A tryptophan beside a pair of cysteines marks this site on the target, a DsbA-like protein from Megasphaera. The binder is an 86-residue minibinder. All structures and outcomes here are computed predictions, plausible but untested by experiment.

Target sequence: MKHIVITNYSDPVCVWCWGTEPIFRAMETHYPNRFSIRYVMGGMVRDLSDFDDEENGIGGGDADTINAQLREHLAESTAVHHMPVAVDKYHLFSERFNSSFPQNIAYKAAQIAAPDMADSFLRRIREATLTEGAVTGDYEVLDKLAEEFGLPMDAYREALKSGEAEKAFKSDVDEAIAAKVQVFPTVTLTVNGKEETFGGYYTFDDYVARIRKLSDGAIEPAKPDVSFEYLSRLLKQYHRLAAEEIRCAFDFETKEALDSWLAPYLADGKVAKEQLGGDYMITLASV

Starting binder: MKDLAVLFLFKQIFFFAKRRGLISKSYEELRKVFDNADEEDLDVEELLKLLNVSEEEFRRAVGSEEDFEAFIKRDGPPYGMRFKFR

Backbone model:
């Protein structure tokens, strides 16, 4: 057994699930050809009346109150996970759009319609929600995102219309219940037939330590291939990468070290920088 | 201005203690005390003083020295979105 599997119990709009993306980028580069991830949709917010995260001070009151509580929580979370969030644009919940189930179901529709594109579409939903202020609880917004993303739209819409996507989502929720998930994210880490489930946000070092334990010391992280060629492959796969994702993927100790490494590629026009929430995202330049 | 990580720690301690009856004052009241404190980097002990919560009572509510150390190091589940399946 040489493969590491992460089962990620997640919700598309959870900021801590977004905050885990740099850890997964580091997993890809430090465990090349040895890592895979399976997403299970947990449906964090059935209805705002059920949304009660007392430990984070979220819940109770109308949608405007909950959005304000979430803006504060989102801002605070960036100090821990270092992923960008457009807090001032955030207005996800309203009386009309009072659930995160649509985003979960849209991911399942993408899995049915285009399994090779679905995980990247999940990432697009997270970006639209947390970095662009999109109301992704609206199926019309999700449909536009799917079309712009290049999903096979007839198959995607049929998966939604037929009820197959919703059925798949409910099956994912049943799996999360059986796994006793109580927090997003929750991870089951499977290595060599052994597994451990842990709830909450953890660092890359925490993942490395658990992999060592589960493999009895047989699996160690590799030194990442720090190269523009590898960055280009990641950017083709993910379309945009936050500074923190690149920093973790390539083992830069500081943001300043990353900034220095990126500088020639920015100057040559090979990548472009988008400023966001006191931080930035990187894309491949056109052409 | 307080570091966002310190504000996050303040909120975690406040809501943990409030739920367990160690704090009777409102979040709004104690947030003003926090915002007005001169120190920009406060640890758990200093935050407990601002909240008028005895360290002994807080440690008892947390349950053990091991749990207290995990809490202040933010190991595991304190970071995440909590929910209940319906």
């Amino acid at each position: 057994m040489k493969h590491i599997v992460i089962t990620n119990y997640s919700d598309p709009v959870c900021v801590w699930c977004w905050g885990t993306e740099p850890i997964f980028r580091a997993m890809e580069t430090h465990y090349p050809n040895r890592f895979s991830i399976r997403y299970v949709m947990g449906g964090m917010v059935r209805d705002l009346s059920d949304f009660d995260d007392e430990e984070n001070g979220i819940g109770g009151g109308d949608a405007d109150t909950i959005n304000a509580q979430l803006r504060e929580h989102l801002a605070e979370s960036t100090a821990v996970h270092h992923m960008p969030v457009a807090v001032d644009k955030y207005h996800l919940f309203s009386e009309r759009f009072n659930s995160s189930f649509p985003q979960n179901i849209a991911y399942k529709a993408a899995q049915i319609a285009a399994p090779d594109m679905a995980d990247s579409f999940l990432r697009r939903i997270r970006e639209a929600t947390l970095t662009e202020g999109a109301v992704t609880g609206d199926y019309e917004v999700l449909d536009k995102l799917a079309e712009e993303f290049g999903l096979p739209m007839d198959a995607y819409r049929e998966a939604l219309k037929s009820g197959e996507a919703e059925k798949a989502f409910k099956s994912d929720v049943d799996e999360a219940i059986a796994a006793k998930v109580q927090v997003f994210p929750t991870v089951t880490l499977t290595v060599n037939g052994k597994e451990e489930t842990f709830g909450g946000y953890y660092t890359f070092d925490d993942y490395v330590a658990r992999i060592r334990k589960l493999s009895d010391g047989a699996i160690e992280p590799a030194k990442p291939d720090v190269s523009f060629e590898y960055l280009s492959r990641l950017l083709k796969q993910y379309h945009r990468l936050a500074a923190e994702e690149i920093r973790c993927a390539f083992d830069f100790e500081t943001k300043e070290a990353l900034d220095s490494w990126l500088a020639p590629y920015l100057a040559d026009g090979k990548v472009a920088k988008e400023q966001l929430g006191g931080d930035y995202m990187i894309t491949l330049a056109s052409v | 201005m307080k570091d966002l990580a310190v504000l996050f720690l303040f909120k975690q301690i406040f809501f943990f203690a409030k739920r367990r009856g160690l704090i009777s004052k409102s979040y709004e009241e104690l947030r003003k005390v926090f915002d007005n404190a001169d120190e920009e980097d406060l640890d758990v002990e200093e935050l407990l003083k601002l909240l008028n919560v005895s360290e002994e009572e807080f440690r008892r509510a947390v349950g053990s020295e091991e749990d207290f150390e995990a809490f202040i190091k933010r190991d595991g589940p304190p970071y995440g979105m909590r929910f209940k399946f319906r």

Each candidate is built on the current lead, the best design so far. Residues are the binder's unless assigned to the target.

## Candidate 1

Relative to the starting design, is F15→A a tighter or a looser binder? Looser, by prediction. In helix 1, F15 rests against target E55 and G57. Alanine removes that ring, which may explain the loss, but the variant cannot be placed reliably on the target.

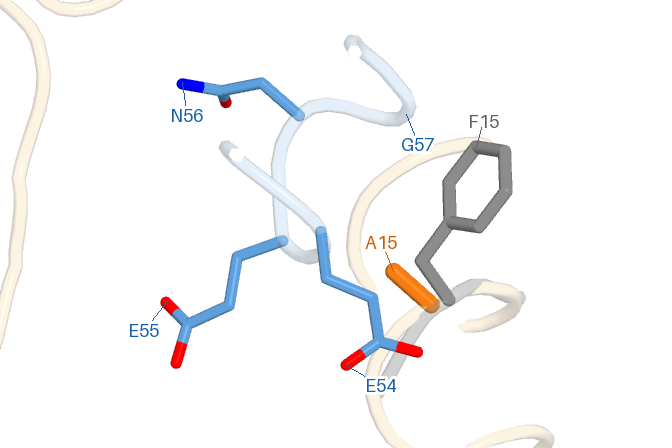
F15→A overlaid on the earlier pose, with the old side chain gray, the new one orange and target E54, E55, N56 and G57 blue. Throughout, dashed lines are the polar contacts of just the one model drawn; the discussion ignores those that don't recur across predictions.

## Candidate 2

Is it true that L7→F binds more poorly than the current lead? No, it is predicted to bind far more strongly, and becomes the lead. Both side chains touch target E76 from helix 1. Elsewhere, L4 reaches target V80, Q12 meets target E55, and F83 gains a backbone hydrogen bond with target Q182, while K11 and R86 lose target E72 and R46, respectively. The larger ring may reseat the binder.

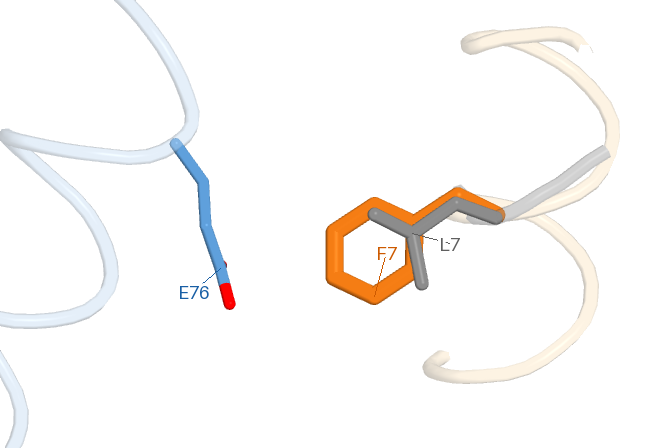
L7→F beside target E76, with the old binder overlaid on the new pose.

## Candidate 3

Would dropping F8→Y mean missing a better binder? No, predicted binding declines sharply. F8, in helix 1, lies against target W16 and E76, whereas tyrosine keeps only W16. R86 regains target R46, but F83 loses its backbone bond with target Q182. The added hydroxyl seems to fit poorly here.

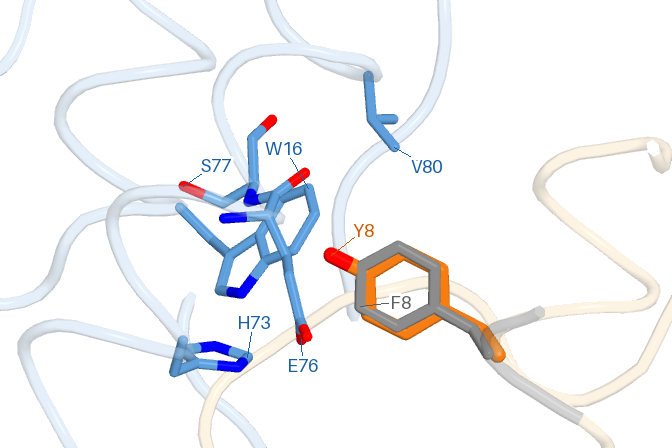
F8→Y among target W16, H73, E76 and V80.

## Candidate 4

Is Y79→P likely to hurt the interaction? Yes, the predicted harm is large. Loop residue Y79 touches target W16, V80 and Y201, and pairs backbones with the last. Proline lacks both an aromatic ring and a backbone NH. Either could matter, but no dependable pose emerges.

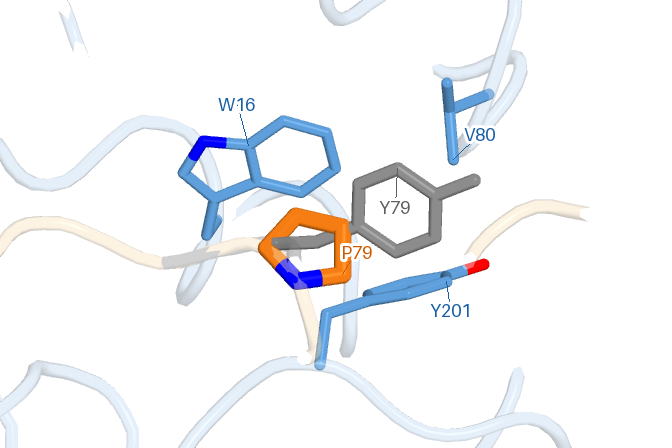
Y79→P with target W16, V80 and Y201.

## Candidate 5

Does Q12→Y make a weaker binder? Yes, a much weaker one, as modelled. Q12 leans on target E55 from helix 1. A bulky, rigid ring may not fit there, although the variant's placement is too uncertain to tell.

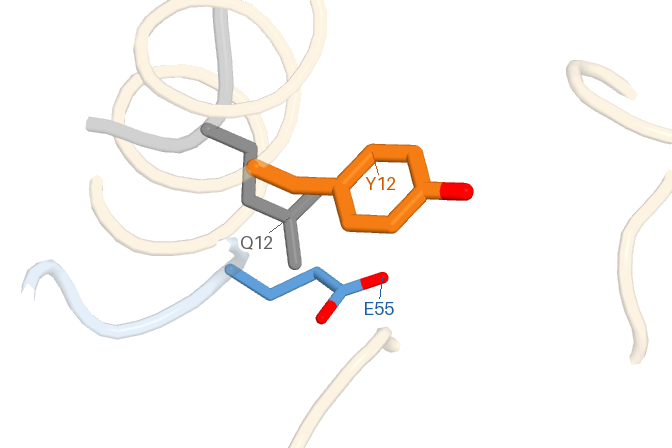
Q12→Y beside target E55.

## Candidate 6

Is P77→S + F85→Y tighter or looser than the current lead? Tighter, by prediction, so both loop mutations carry forward. P77 touches only target Y202; serine adds target G200 and hydrogen bonds with target Y201 and Y202. Y85 keeps target V173, A176 and I177, gives up target V181, and hydrogen-bonds to the backbone of target G42. The new bonds plausibly help, but neither mutation can be credited alone.

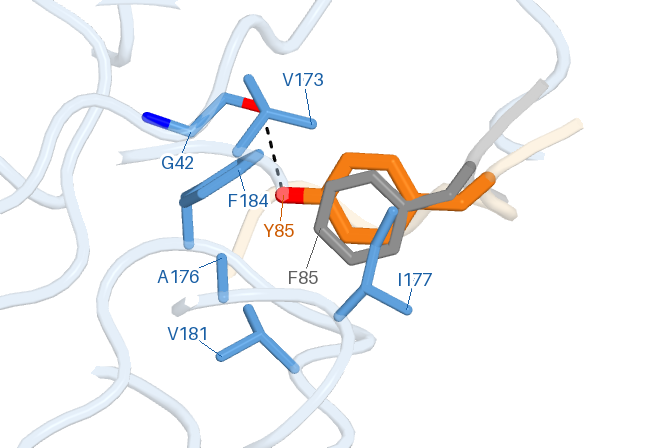
F85→Y among target G42, V173, A176, I177 and V181.

## Candidate 7

Does L4→E + Q12→M bind more poorly than the current lead? Yes, computed binding falls. In helix 1, L4 touches target A79 and V80, while glutamate keeps only V80. M12 still meets target E55. F7 and K11 stop packing against target E76, although Y27 gains target E72 and E76. A charge on a nonpolar patch may be costly, but the two effects cannot be separated.

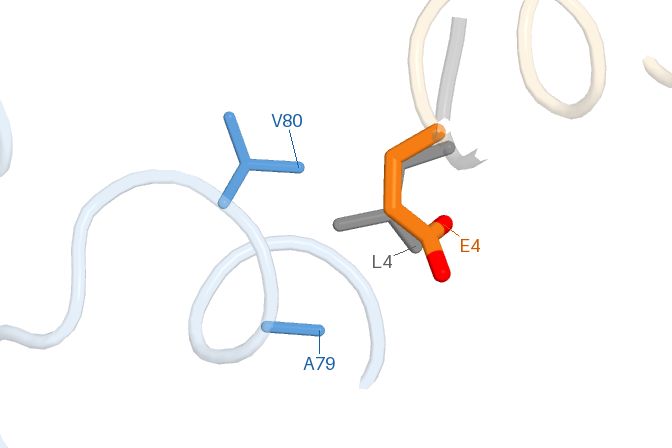
L4→E beside target A79 and V80.

## Candidate 8

Would leaving out F83→Y forfeit a better binder? No, predicted binding is about the same, and the lead stands. This loop residue trades target V181, Q182 and V183 packing for target M44, retaining target F184 and the backbone bond to Q182. Those shared contacts may be the important ones.

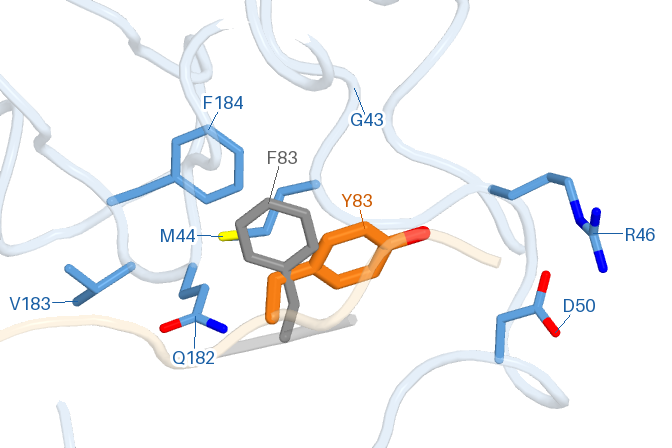
F83→Y near target M44, Q182, V183 and F184.

## Candidate 9

Should we expect F8→N to hurt binding? Yes, the predicted drop is steep. Unlike the ring, which meets target W16 and E76, asparagine holds no lasting contact, and K11 stops packing against target E76. Together with the tyrosine result, this suggests a need for a wholly nonpolar ring.

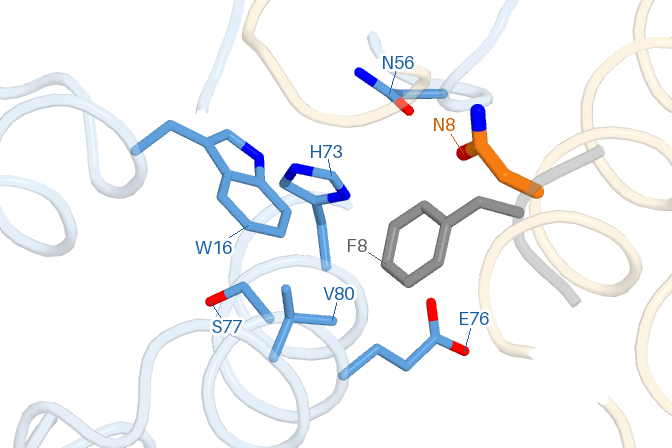
F8→N among target W16, H73, E76 and V80.

## Candidate 10

Does Y79→F weaken the binder? No, it is predicted to be equivalent, so the lead keeps Y79. Phenylalanine preserves the contacts with target W16, V80 and Y201, including the backbone bond. The hydroxyl appears dispensable.

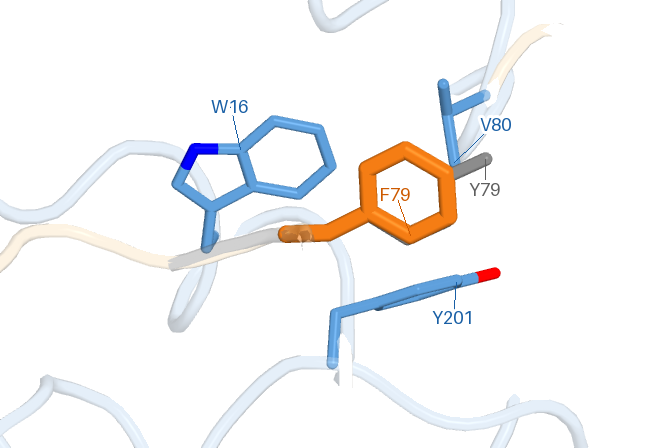
Y79→F with target W16, V80 and Y201.

## Candidate 11

Compared with the current lead, is Q12→K tighter or looser? Tighter, as modelled, and it takes the lead. Lysine keeps glutamine's contact with target E55 and adds a salt bridge, which neither tyrosine nor methionine can offer. Charge pairing probably helps. K11 also gains a hydrogen bond to target H73, and Y27 engages target E72 and E76.

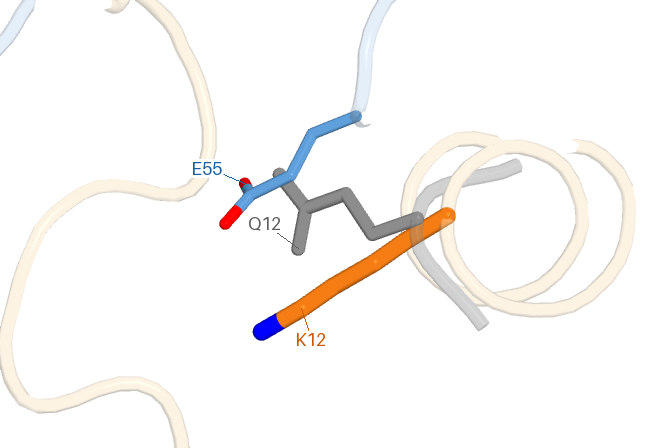
Q12→K beside target E55.

## Candidate 12

Is it true that K73→S binds more poorly than the current lead? Yes, far more poorly, by prediction. Neither residue at this helix 5 position keeps in touch with the target. Elsewhere, K11 loses its bond to target H73 and its packing against target E76, and Y27 leaves target E72 as R31 pairs with it. The effect seems indirect, and its cause is unclear.

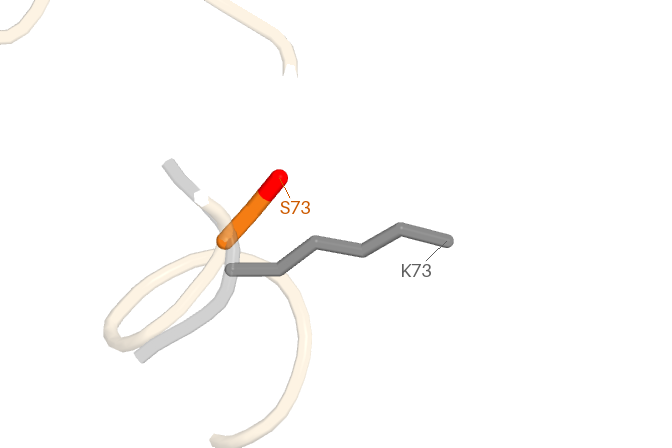
K73→S, with no target residue near enough to draw.

## Candidate 13

Would skipping F8→Y on the current lead mean missing a better binder? No, predicted binding again falls steeply. Tyrosine hydrogen-bonds to target E55 but abandons target W16 and E76, and K11 no longer packs against E76. The polar bond apparently cannot replace phenylalanine's fit.

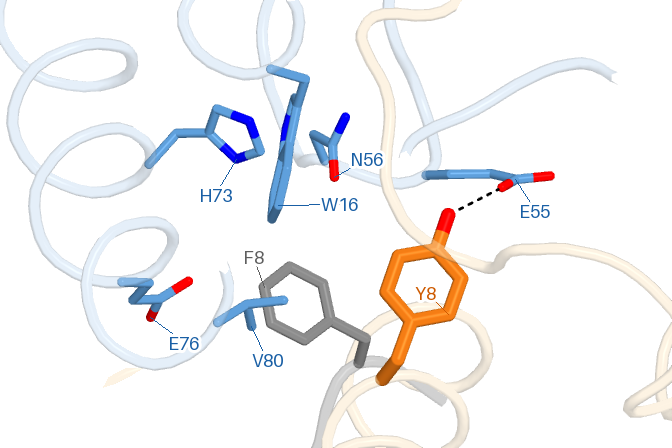
F8→Y among target W16, E55, H73 and E76.

## Candidate 14

Is F34→L likely to harm the interaction? Yes, modelled binding weakens. Neither side chain, in helix 2, consistently reaches the target, so contacts do not explain this. The ring might support the binder's own fold.

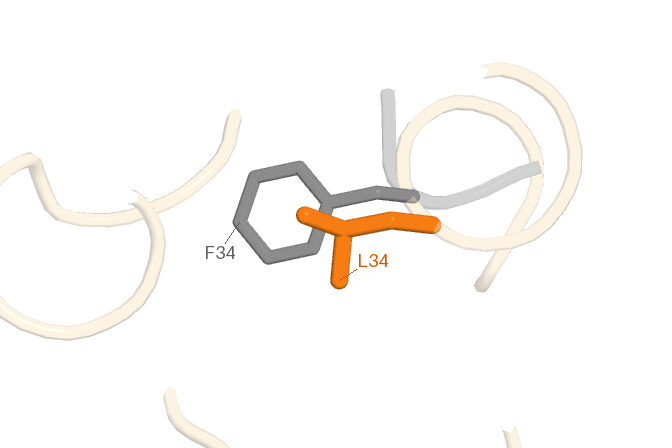
F34→L, with no target residue within drawing range.

## Candidate 15

Does D67→E make a weaker binder? No, just an equivalent one by prediction, and the lead is unchanged. Both acids, in helix 5, lack persistent target contacts, so an extra methylene plausibly matters little.

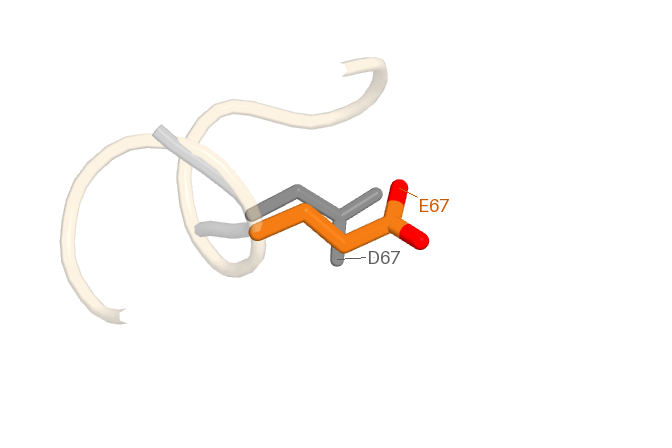
D67→E, with no target residue close enough to show.

## What this target wants

The best design carries L7→F + Q12→K + P77→S + F85→Y. It is predicted to bind far better than the start, through a confidently modelled interface.

Final binder: MKDLAVFFLFKKIFFFAKRRGLISKSYEELRKVFDNADEEDLDVEELLKLLNVSEEEFRRAVGSEEDFEAFIKRDGSPYGMRFKYR

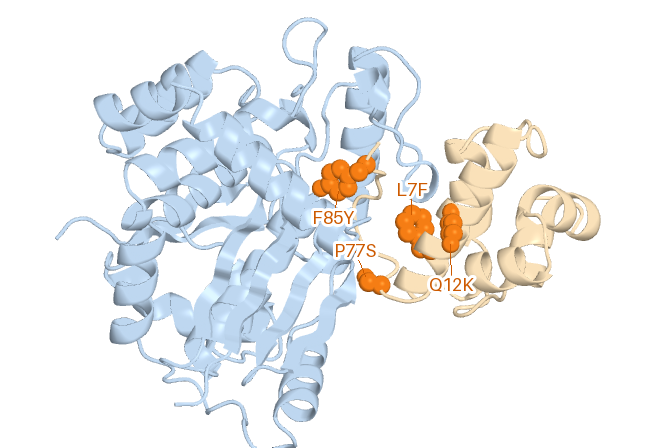
The final complex, with the target pale blue, the binder pale orange and the mutated side chains as orange spheres.

The predictions favor an interface carried by helix 1 and the C-terminal loop. On the helix, they favor phenylalanine at 7, 8 and 15, with F8 against target W16. Positive side chains suit the nearby acids: K12 pairs with target E55, K11 with target E76, and R19 and R20 with target E54.

In the loop, they favor aromatic rings at 79 and 83, with or without a hydroxyl, and the hydrogen-bonding S77 and Y85 taken together. Positions 79, 81 and 83 pair backbones with the target, and M81, never varied, nestles against target C14 and W16.

The predictions disfavor polar groups at 8, an aromatic ring at 12, alanine at 15, proline at 79, and L4→E + Q12→M. They also favor keeping F34 and K73, although neither holds the target directly.